The target is a helix-turn-helix transcriptional regulator from Paenibacillaceae, or possibly one domain of it: MNQEVIIFGQVIQRLRKVKNMTQEKLSETANLERTFISYLENGHKVPSLITVFQLANGLGIEASSLIKMVEDEIKRSRKR

The starting binder is a nanobody, numbered sequentially along its chain: EVQLVESGGGLVQAGGSLRLSCVASGIIDEDSIMAWYRQPPGNERDWVATIWSSYTDYADSVKGRFTVSRDNAKNTLYLQMNSLEPEDTATYYCWDDDRKIWGQGTLVTVSS

Backbone model:
């Protein structure tokens, strides 16, 4: 399992939960299927570039900020 | 065990300002996700603002009026609240998403 995909899913889940959003709510705002969001959050699917933009929009943040957060989290996990 | 302690709440007139602090008893990771929430009397806890590294995000109801920041050297998270409205009356809670811990809350009352 690719580390970047796992961490991406974890970041999505953390951001969603911090905002008190359910997977169903994020599916609505991101225009993605709820089951696909579940797979992404658990690291079972690789997101396309378009999917990354959809998730960022659904979470109400810039896609560049989302990717920066993922990059920072990858660096944190390697230091551990 | 790390604990979060909020302070700075109180009674303020509408249009006024308050600055809330959340002090951690241990080191706050500079890349951690931290957030402010509020619970109006008799209602559920609502998300207010999130800070992570240098990125910030706000609930629509507080955008332009509230600013979240942190001072990692002091292990402190701040919420600057300007142009306060009676609807901002709530107990405000600090959240550390890395540790999954809440502070005990500080009450803000905004009078009309």
């Amino acid at each position: 399992m690719n580390q970047e995909v796992i961490i991406f899913g974890q970041v999505i889940q953390r951001l969603r939960k911090v905002k008190n959003m359910t997977q169903e709510k994020l599916s609505e705002t991101a225009n993605l299927e709820r089951t696909f969001i579940s797979y992404l959050e658990n690291g079972h699917k690789v997101p396309s570039l378009i999917t990354v933009f959809q998730l960022a929009n659904g979470l109400g943040i810039e896609a560049s900020s989302l990717i920066k957060m993922v990059e920072d989290e990858i660096k944190r996990s390697r230091k551990r | 065990e790390v604990q979060l302690v909020e302070s700075g709440g109180g009674l303020v007139q509408a249009g006024g300002s308050l600055r809330l602090s959340c002090v951690a008893s241990g080191i706050i990771d500079e890349d951690s996700i931290m957030a402010w929430y509020r619970q109006p009397p008799g209602n559920e806890r609502d998300w207010v603002a999130t800070i992570w590294s240098s990125y910030t995000d706000y609930a629509d109801s507080v955008k332009g009026r509230f600013t979240v920041s942190r001072d990692n050297a002091k292990n402190t998270l701040y919420l600057q609240m300007n142009s306060l409205e009676p609807e901002d009356t709530a107990t405000y809670y600090c959240w550390d998403d890395d540790r999954k811990i809440w502070g005990q809350g500080t009450l803000v009352t905004v009078s009309s």

The site is mostly helical. On the target, Val18, Ile61 and Met69 offer nonpolar surface among charged residues such as Arg14, Lys19, Asp72 and Arg76. The nanobody meets it with all three binding loops (CDR1, CDR2 and CDR3) and with framework residues Tyr37 and Trp47. All structures and changes in binding described here are computed, and none has been checked by experiment. Each step mutates the working design, the best nanobody so far, and is compared with it.

Step 1. What does Asp31Ile, in CDR1, do to the starting design?

Result: The mutant is predicted to bind more tightly and becomes the working design. Asp31 packs on target Arg76 and makes a backbone hydrogen bond to it, but also holds a negative charge close to target Asp72. Ile31 gives up that bond and packs on both residues. Relief of the charge repulsion probably outweighs the loss.

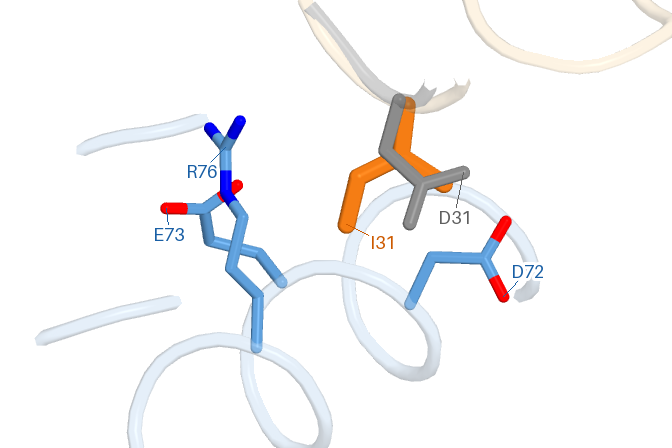
Asp31Ile beside target Asp72, Glu73 and Arg76, with the old side chain gray, the new one orange and the target's residues blue. Dashes in these pictures mark polar contacts in a single prediction; the text counts only contacts that most of the models share.

Step 2. How does the CDR2 pair Trp52Asn/Tyr55Ile fare?

Result: It scores far above the working design, and both mutations are kept. Asn52 packs on target Met69, as the tryptophan did. Ile55 trades the tyrosine's contacts with target Ser65 and Lys68 for Ile61 and Met69, while binder Ser54 picks up Lys68. A compact nonpolar side chain may suit that patch, although the two mutations cannot be credited separately.

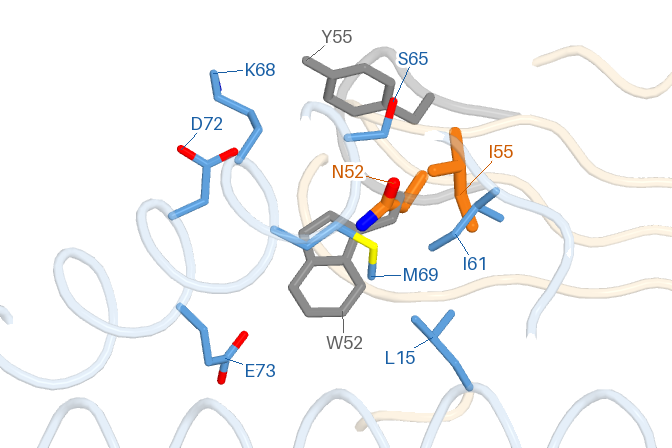
Trp52Asn and Tyr55Ile with target residues including Ile61, Ser65, Lys68 and Met69.

Step 3. What follows from Asp29Glu/Asn52Tyr/Asp97Thr, one mutation in each loop?

Result: By the model, this variant is far less likely to bind, and it is dropped. Beforehand, Asp29 and Asp97 form salt bridges with target Arg76 and Arg14 respectively, and Asn52 rests on target Met69. The mutant cannot be placed reliably, so its contacts are unknown. Removing the charge facing Arg14 is a plausible cause, but any of the three mutations could contribute.

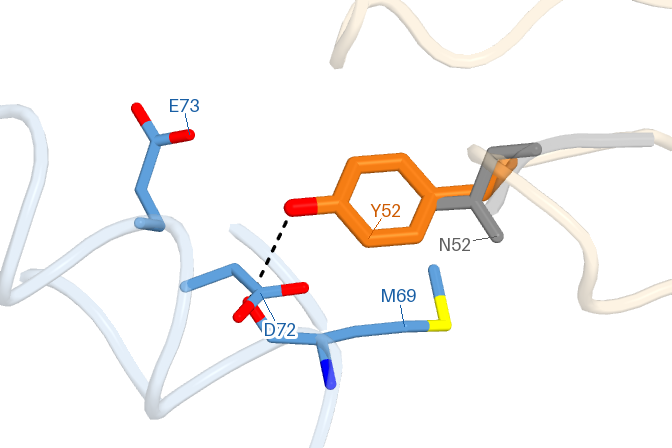
Asn52Tyr with target Met69, Asp72 and Glu73.

Step 4. What is the effect of Asp98Asn in CDR3?

Result: Predicted binding is much weaker, so Asp98 stays. The aspartate forms salt bridges with both Arg14 and Arg76 of the target, whereas asparagine only grazes Arg76. Since the two side chains are nearly the same size, the negative charge appears to be what matters.

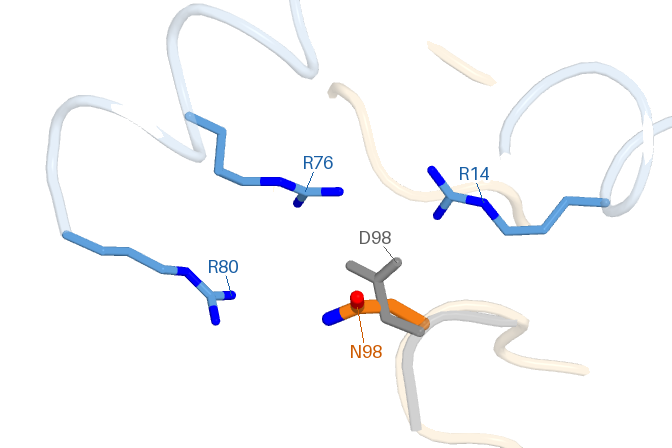
Asp98Asn with target Arg14, Arg76 and Arg80.

Step 5. Ser54Tyr/Ile55Trp/Asp98Trp puts aromatic rings into CDR2 and CDR3. How does it compare?

Result: It is far inferior by the score and is discarded. Tyr54 keeps the serine's contact with target Lys68, adds Met69 and hydrogen-bonds to Asp72. Trp55 extends the isoleucine's contacts to target Leu15 and Ser65. Trp98, however, merely packs on target Arg76, and both salt bridges are gone. The added packing seems unable to repay that loss, and the bulk may itself be a burden.

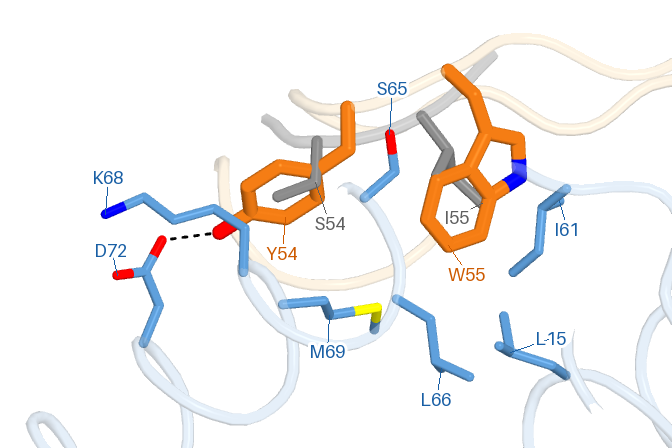
Ser54Tyr and Ile55Trp with target residues including Leu15, Ile61, Ser65, Lys68, Met69 and Asp72.

Step 6. What happens with Asn52Trp/Asp98Glu, in CDR2 and CDR3?

Result: The pair scores far below the working design and is not kept. Glu98 preserves the salt bridges to target Arg14 and Arg76, and Trp52 reaches beyond Met69 to target Leu15 and Ile61. Meanwhile, binder Ile55 shifts from target Ile61 toward Ser65 and Lys68, and binder Ser54 loses Lys68. The contacts do not clearly explain the drop; the large ring may displace CDR2, or the longer acid may fit poorly.

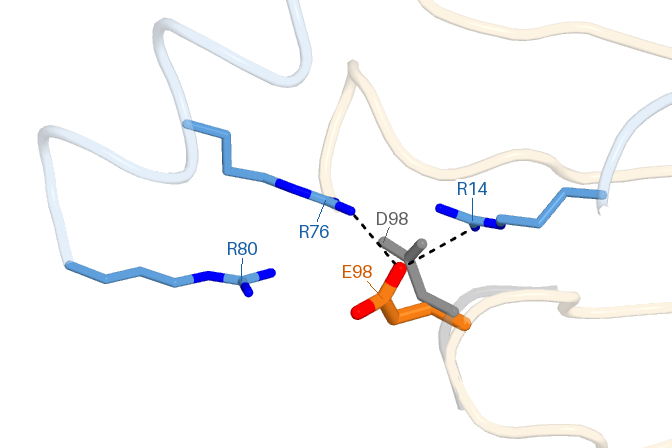
Asp98Glu with target Arg14, Arg76 and Arg80.

Step 7. Where does Ile31Asp/Tyr58Leu, in CDR1 and CDR2, leave the design?

Result: It is predicted to bind more weakly, and neither mutation is adopted here. Asp31 packs on target Asp72 and Arg76 like the isoleucine and regains its backbone bond, but like charges are neighbors again. Binder Ser32 also loses a hydrogen bond to target Arg76. Neither residue at position 58 touches the target consistently, so, in line with step 1, repulsion from Asp72 is the likelier cause.

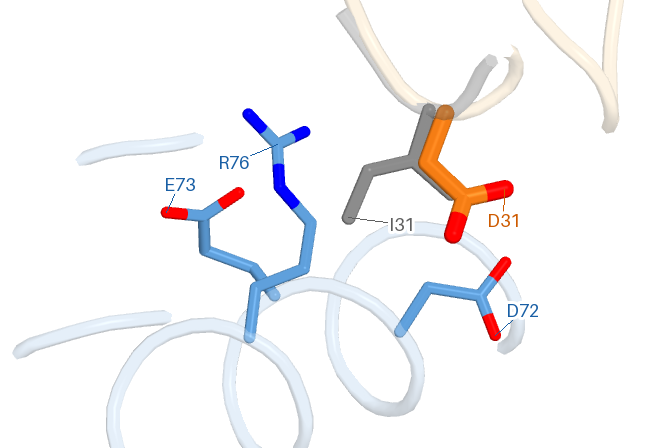
Ile31Asp with target Asp72, Glu73 and Arg76.

Step 8. How does Asp97Tyr, in CDR3, change the prediction?

Result: The model finds this mutant much less likely to bind, and Asp97 is retained. Tyrosine packs on target Arg14 but cannot replace the salt bridge. Binder Asp98 loses its own bridge to Arg14, and binder Arg45 loses a backbone hydrogen bond to target Asn20. The two aspartates appear to hold Arg14 together.

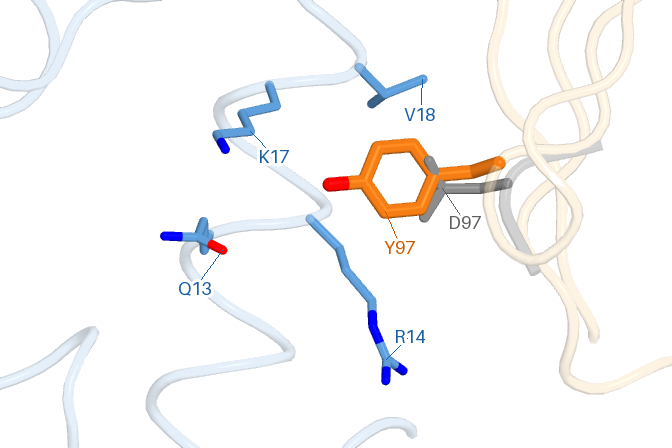
Asp97Tyr with target Gln13, Arg14, Lys17 and Val18.

Step 9. What comes of Ile33Leu/Asn52Tyr/Tyr58Leu, in CDR1 and CDR2?

Result: This variant is superior by the score, and all three mutations enter the working design. Leu33 packs on target Arg14 and Val18, where Ile33 had been touching Met69. Asn52 reached only Met69, but Tyr52 packs on target Val11, Leu15, Met69 and Glu73 and hydrogen-bonds to Arg14 and Glu73. Binder Ser53 gains a hydrogen bond to target Asp72, while Leu58 has no lasting contact.

A ring with a polar tip seems well matched to this mixed surface, though this step does not isolate it. Asn52Tyr also appeared in step 3, a reminder that a combination's outcome need not reflect each member.

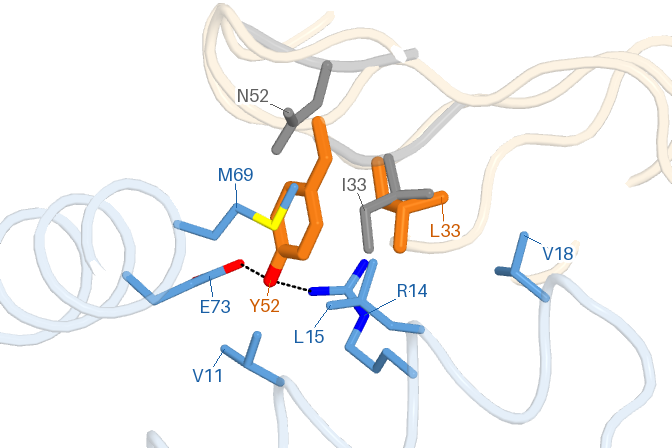
Ile33Leu and Asn52Tyr with target Val11, Arg14, Leu15, Val18, Met69 and Glu73.

Step 10. What does Ile31Tyr/Ser53Arg, in CDR1 and CDR2, bring?

Result: The model predicts much weaker binding, and the pair is rejected. Tyr31 packs on target Asp72 and Arg76, as Ile31 does. Arg53 turns the serine's hydrogen bond to Asp72 into a salt bridge, but brings a positive charge near target Lys68. Binder Tyr52 also loses its bond to target Arg14 and its packing on Leu15. Repulsion and a disturbed Tyr52 may together cost more than the bridge earns.

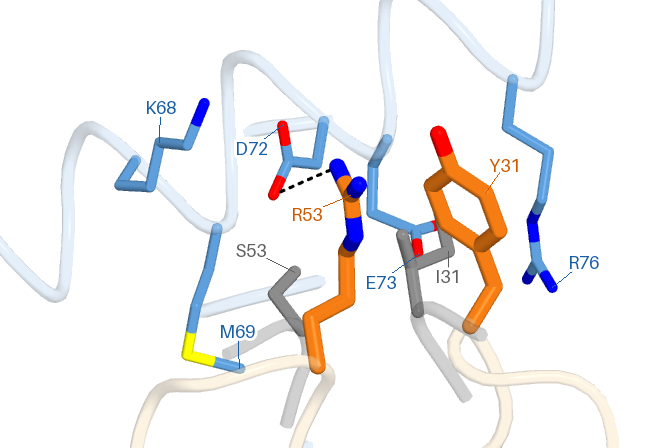
Ile31Tyr and Ser53Arg with target Lys68, Met69, Asp72, Glu73 and Arg76.

Step 11. How does Tyr52Trp, in CDR2, compare on its own?

Result: It scores below the working design, so tyrosine stays. Tryptophan covers the same target residues, Val11, Leu15, Met69 and Glu73, and still hydrogen-bonds to Glu73. Against target Arg14, though, it only packs. Tyrosine's hydroxyl can both donate and accept a hydrogen bond, while tryptophan's ring NH only donates, which may explain the difference.

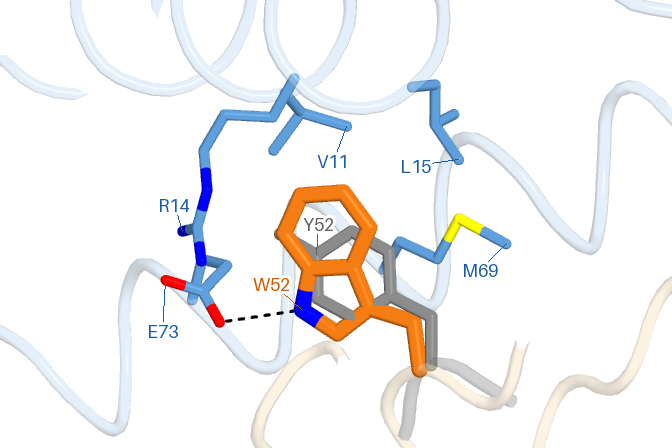
Tyr52Trp with target Val11, Arg14, Leu15, Met69 and Glu73.

Step 12. What is the outcome of Asp29Ser/Tyr52Leu, in CDR1 and CDR2?

Result: The variant is far less likely to bind, by the model, and is set aside. Ser29 loses the aspartate's salt bridge to target Arg76, and Leu52 retains only Met69 from the tyrosine's contacts. Binder Ile31 also leaves target Asp72 and Arg76. New hydrogen bonds from binder Glu30 and Ser32 apparently fail to compensate, and the two mutations' shares are unknown.

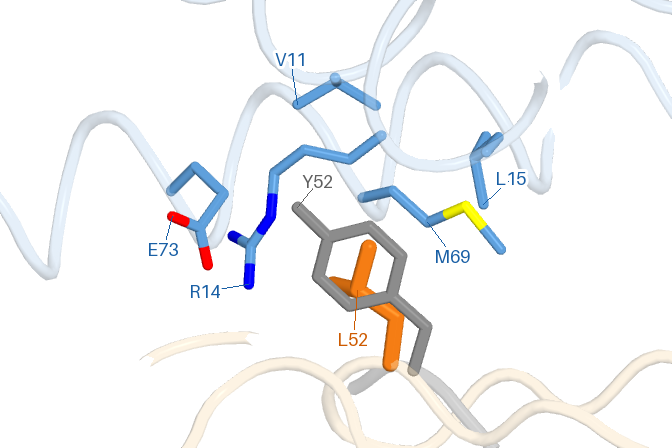
Tyr52Leu with target Val11, Arg14, Leu15, Met69 and Glu73.

Step 13. What does Ile55Trp, in CDR2, do by itself?

Result: It is predicted to bind far more weakly, and Ile55 remains. Tryptophan keeps target Ser65 and Met69, gives up Lys68, and reaches Leu15 and Ile61. Elsewhere, binder Trp47 comes off target Val18 and binder Tyr52 loses its bond to target Arg14. The large ring probably pushes the interface out of register, which could also have contributed in step 5.

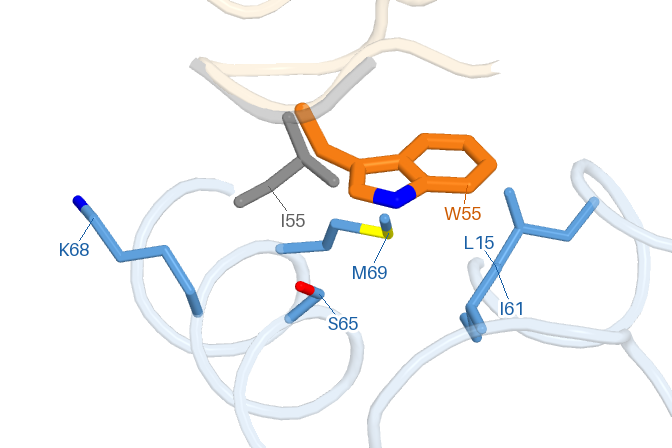
Ile55Trp with target Leu15, Ile61, Ser65, Lys68 and Met69.

Step 14. How does Tyr52Lys/Asp97Asn, in CDR2 and CDR3, turn out?

Result: By the score it is greatly inferior, and it is not carried forward. Lys52 forms a salt bridge with target Glu73 and still packs on Met69, but it abandons Val11, Leu15 and Arg14 and sits near the positive Arg76. Asn97 packs on target Val18 instead of pairing with Arg14. As in step 8, binder Asp98 then loses Arg14 too. Either mutation could account for the decline.

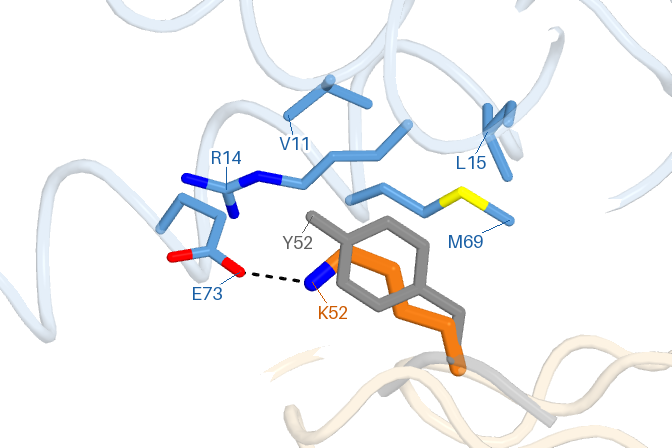
Tyr52Lys with target Val11, Arg14, Leu15, Met69 and Glu73.

Step 15. What about Asp29Phe/Leu33Phe/Tyr52Arg, across CDR1 and CDR2?

Result: This combination scores far below the working design and is dropped. No dependable bound arrangement emerges, so the new contacts cannot be described. The mutations remove the acid paired with target Arg76, enlarge the side chain on target Arg14 and Val18, and replace the tyrosine bonded to Arg14 with a positive charge. Each is a conceivable cause.

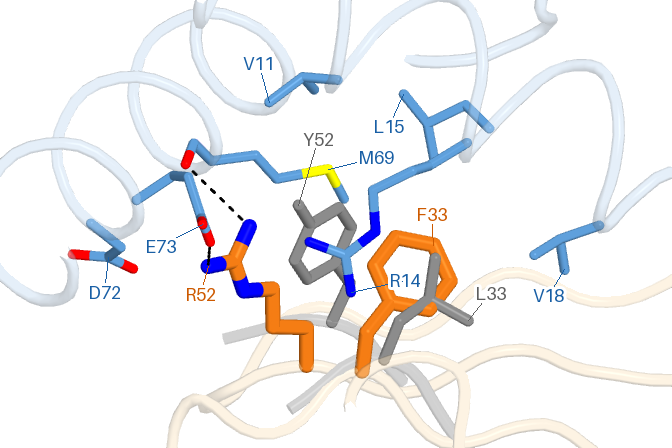
Leu33Phe and Tyr52Arg with target residues including Arg14, Leu15, Val18, Met69 and Glu73.

Step 16. What is predicted for Thr50Ser/Ser53Leu/Asp57Glu, all in CDR2?

Result: Binding is expected to be much weaker, and the working design stands. Ser50 loses the threonine's marginal contact with target Val18. Leu53 packs on target Asp72 and Glu73 but cannot make the serine's hydrogen bond. Glu57 keeps the salt bridge to target Lys19 and the packing on Ile61, and adds Met69. Farther away, binder Asp29 loses its bridge to target Arg76. That loss, or a nonpolar leucine against two acids, may be responsible.

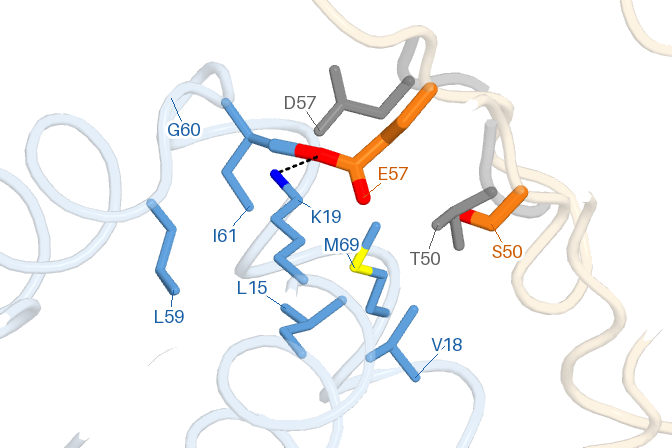
Thr50Ser and Asp57Glu with target residues including Val18, Lys19, Ile61 and Met69.

The best design overall comes from step 9 and carries Asp31Ile/Ile33Leu/Trp52Tyr/Tyr55Ile/Tyr58Leu relative to the start. It scores far above the starting nanobody, and its interface is modelled with confidence.

Its sequence is: EVQLVESGGGLVQAGGSLRLSCVASGIIDEISLMAWYRQPPGNERDWVATIYSSITDLADSVKGRFTVSRDNAKNTLYLQMNSLEPEDTATYYCWDDDRKIWGQGTLVTVSS

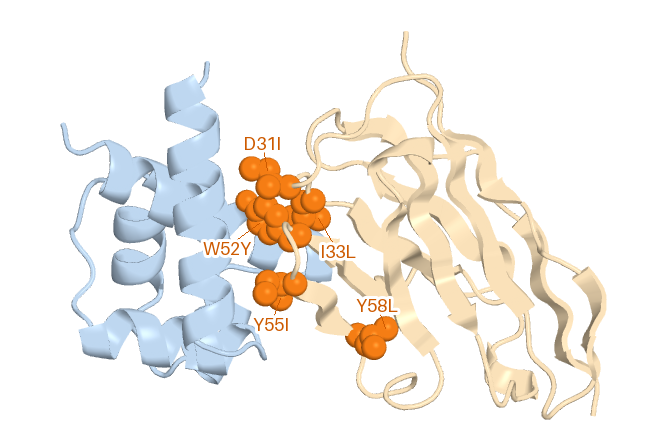
The whole final complex, with the target pale blue, the binder pale orange and the side chains that differ from the start as orange spheres.

The predictions favor a binder that meets this target's positive charges with short acidic side chains. The evidence is clearest for binder Asp97 and Asp98, which together engage target Arg14, with Asp98 also reaching Arg76. Binder Asp29 and Asp57 pair with target Arg76 and Lys19, though they were changed only in combinations.

Between those charges, the predictions favor tyrosine at binder position 52, covering target Val11, Leu15 and Met69 while hydrogen-bonding to Arg14 and Glu73. Isoleucine suits binder position 31, beside target Asp72, and position 55, against target Met69. In the best design, binder Leu33, Tyr37 and Trp47 surround target Val18, and the small, polar Ser53 bonds to target Asp72.

The changes to avoid, by these predictions, are neutralizing binder position 97 or 98, placing an acid at 31, and putting tryptophan at 52 or 55. Positive charges at 52 or 53 also look unpromising, although they were never tested alone. Touching more of the target does not by itself improve the prediction when existing salt bridges or hydrogen bonds are lost.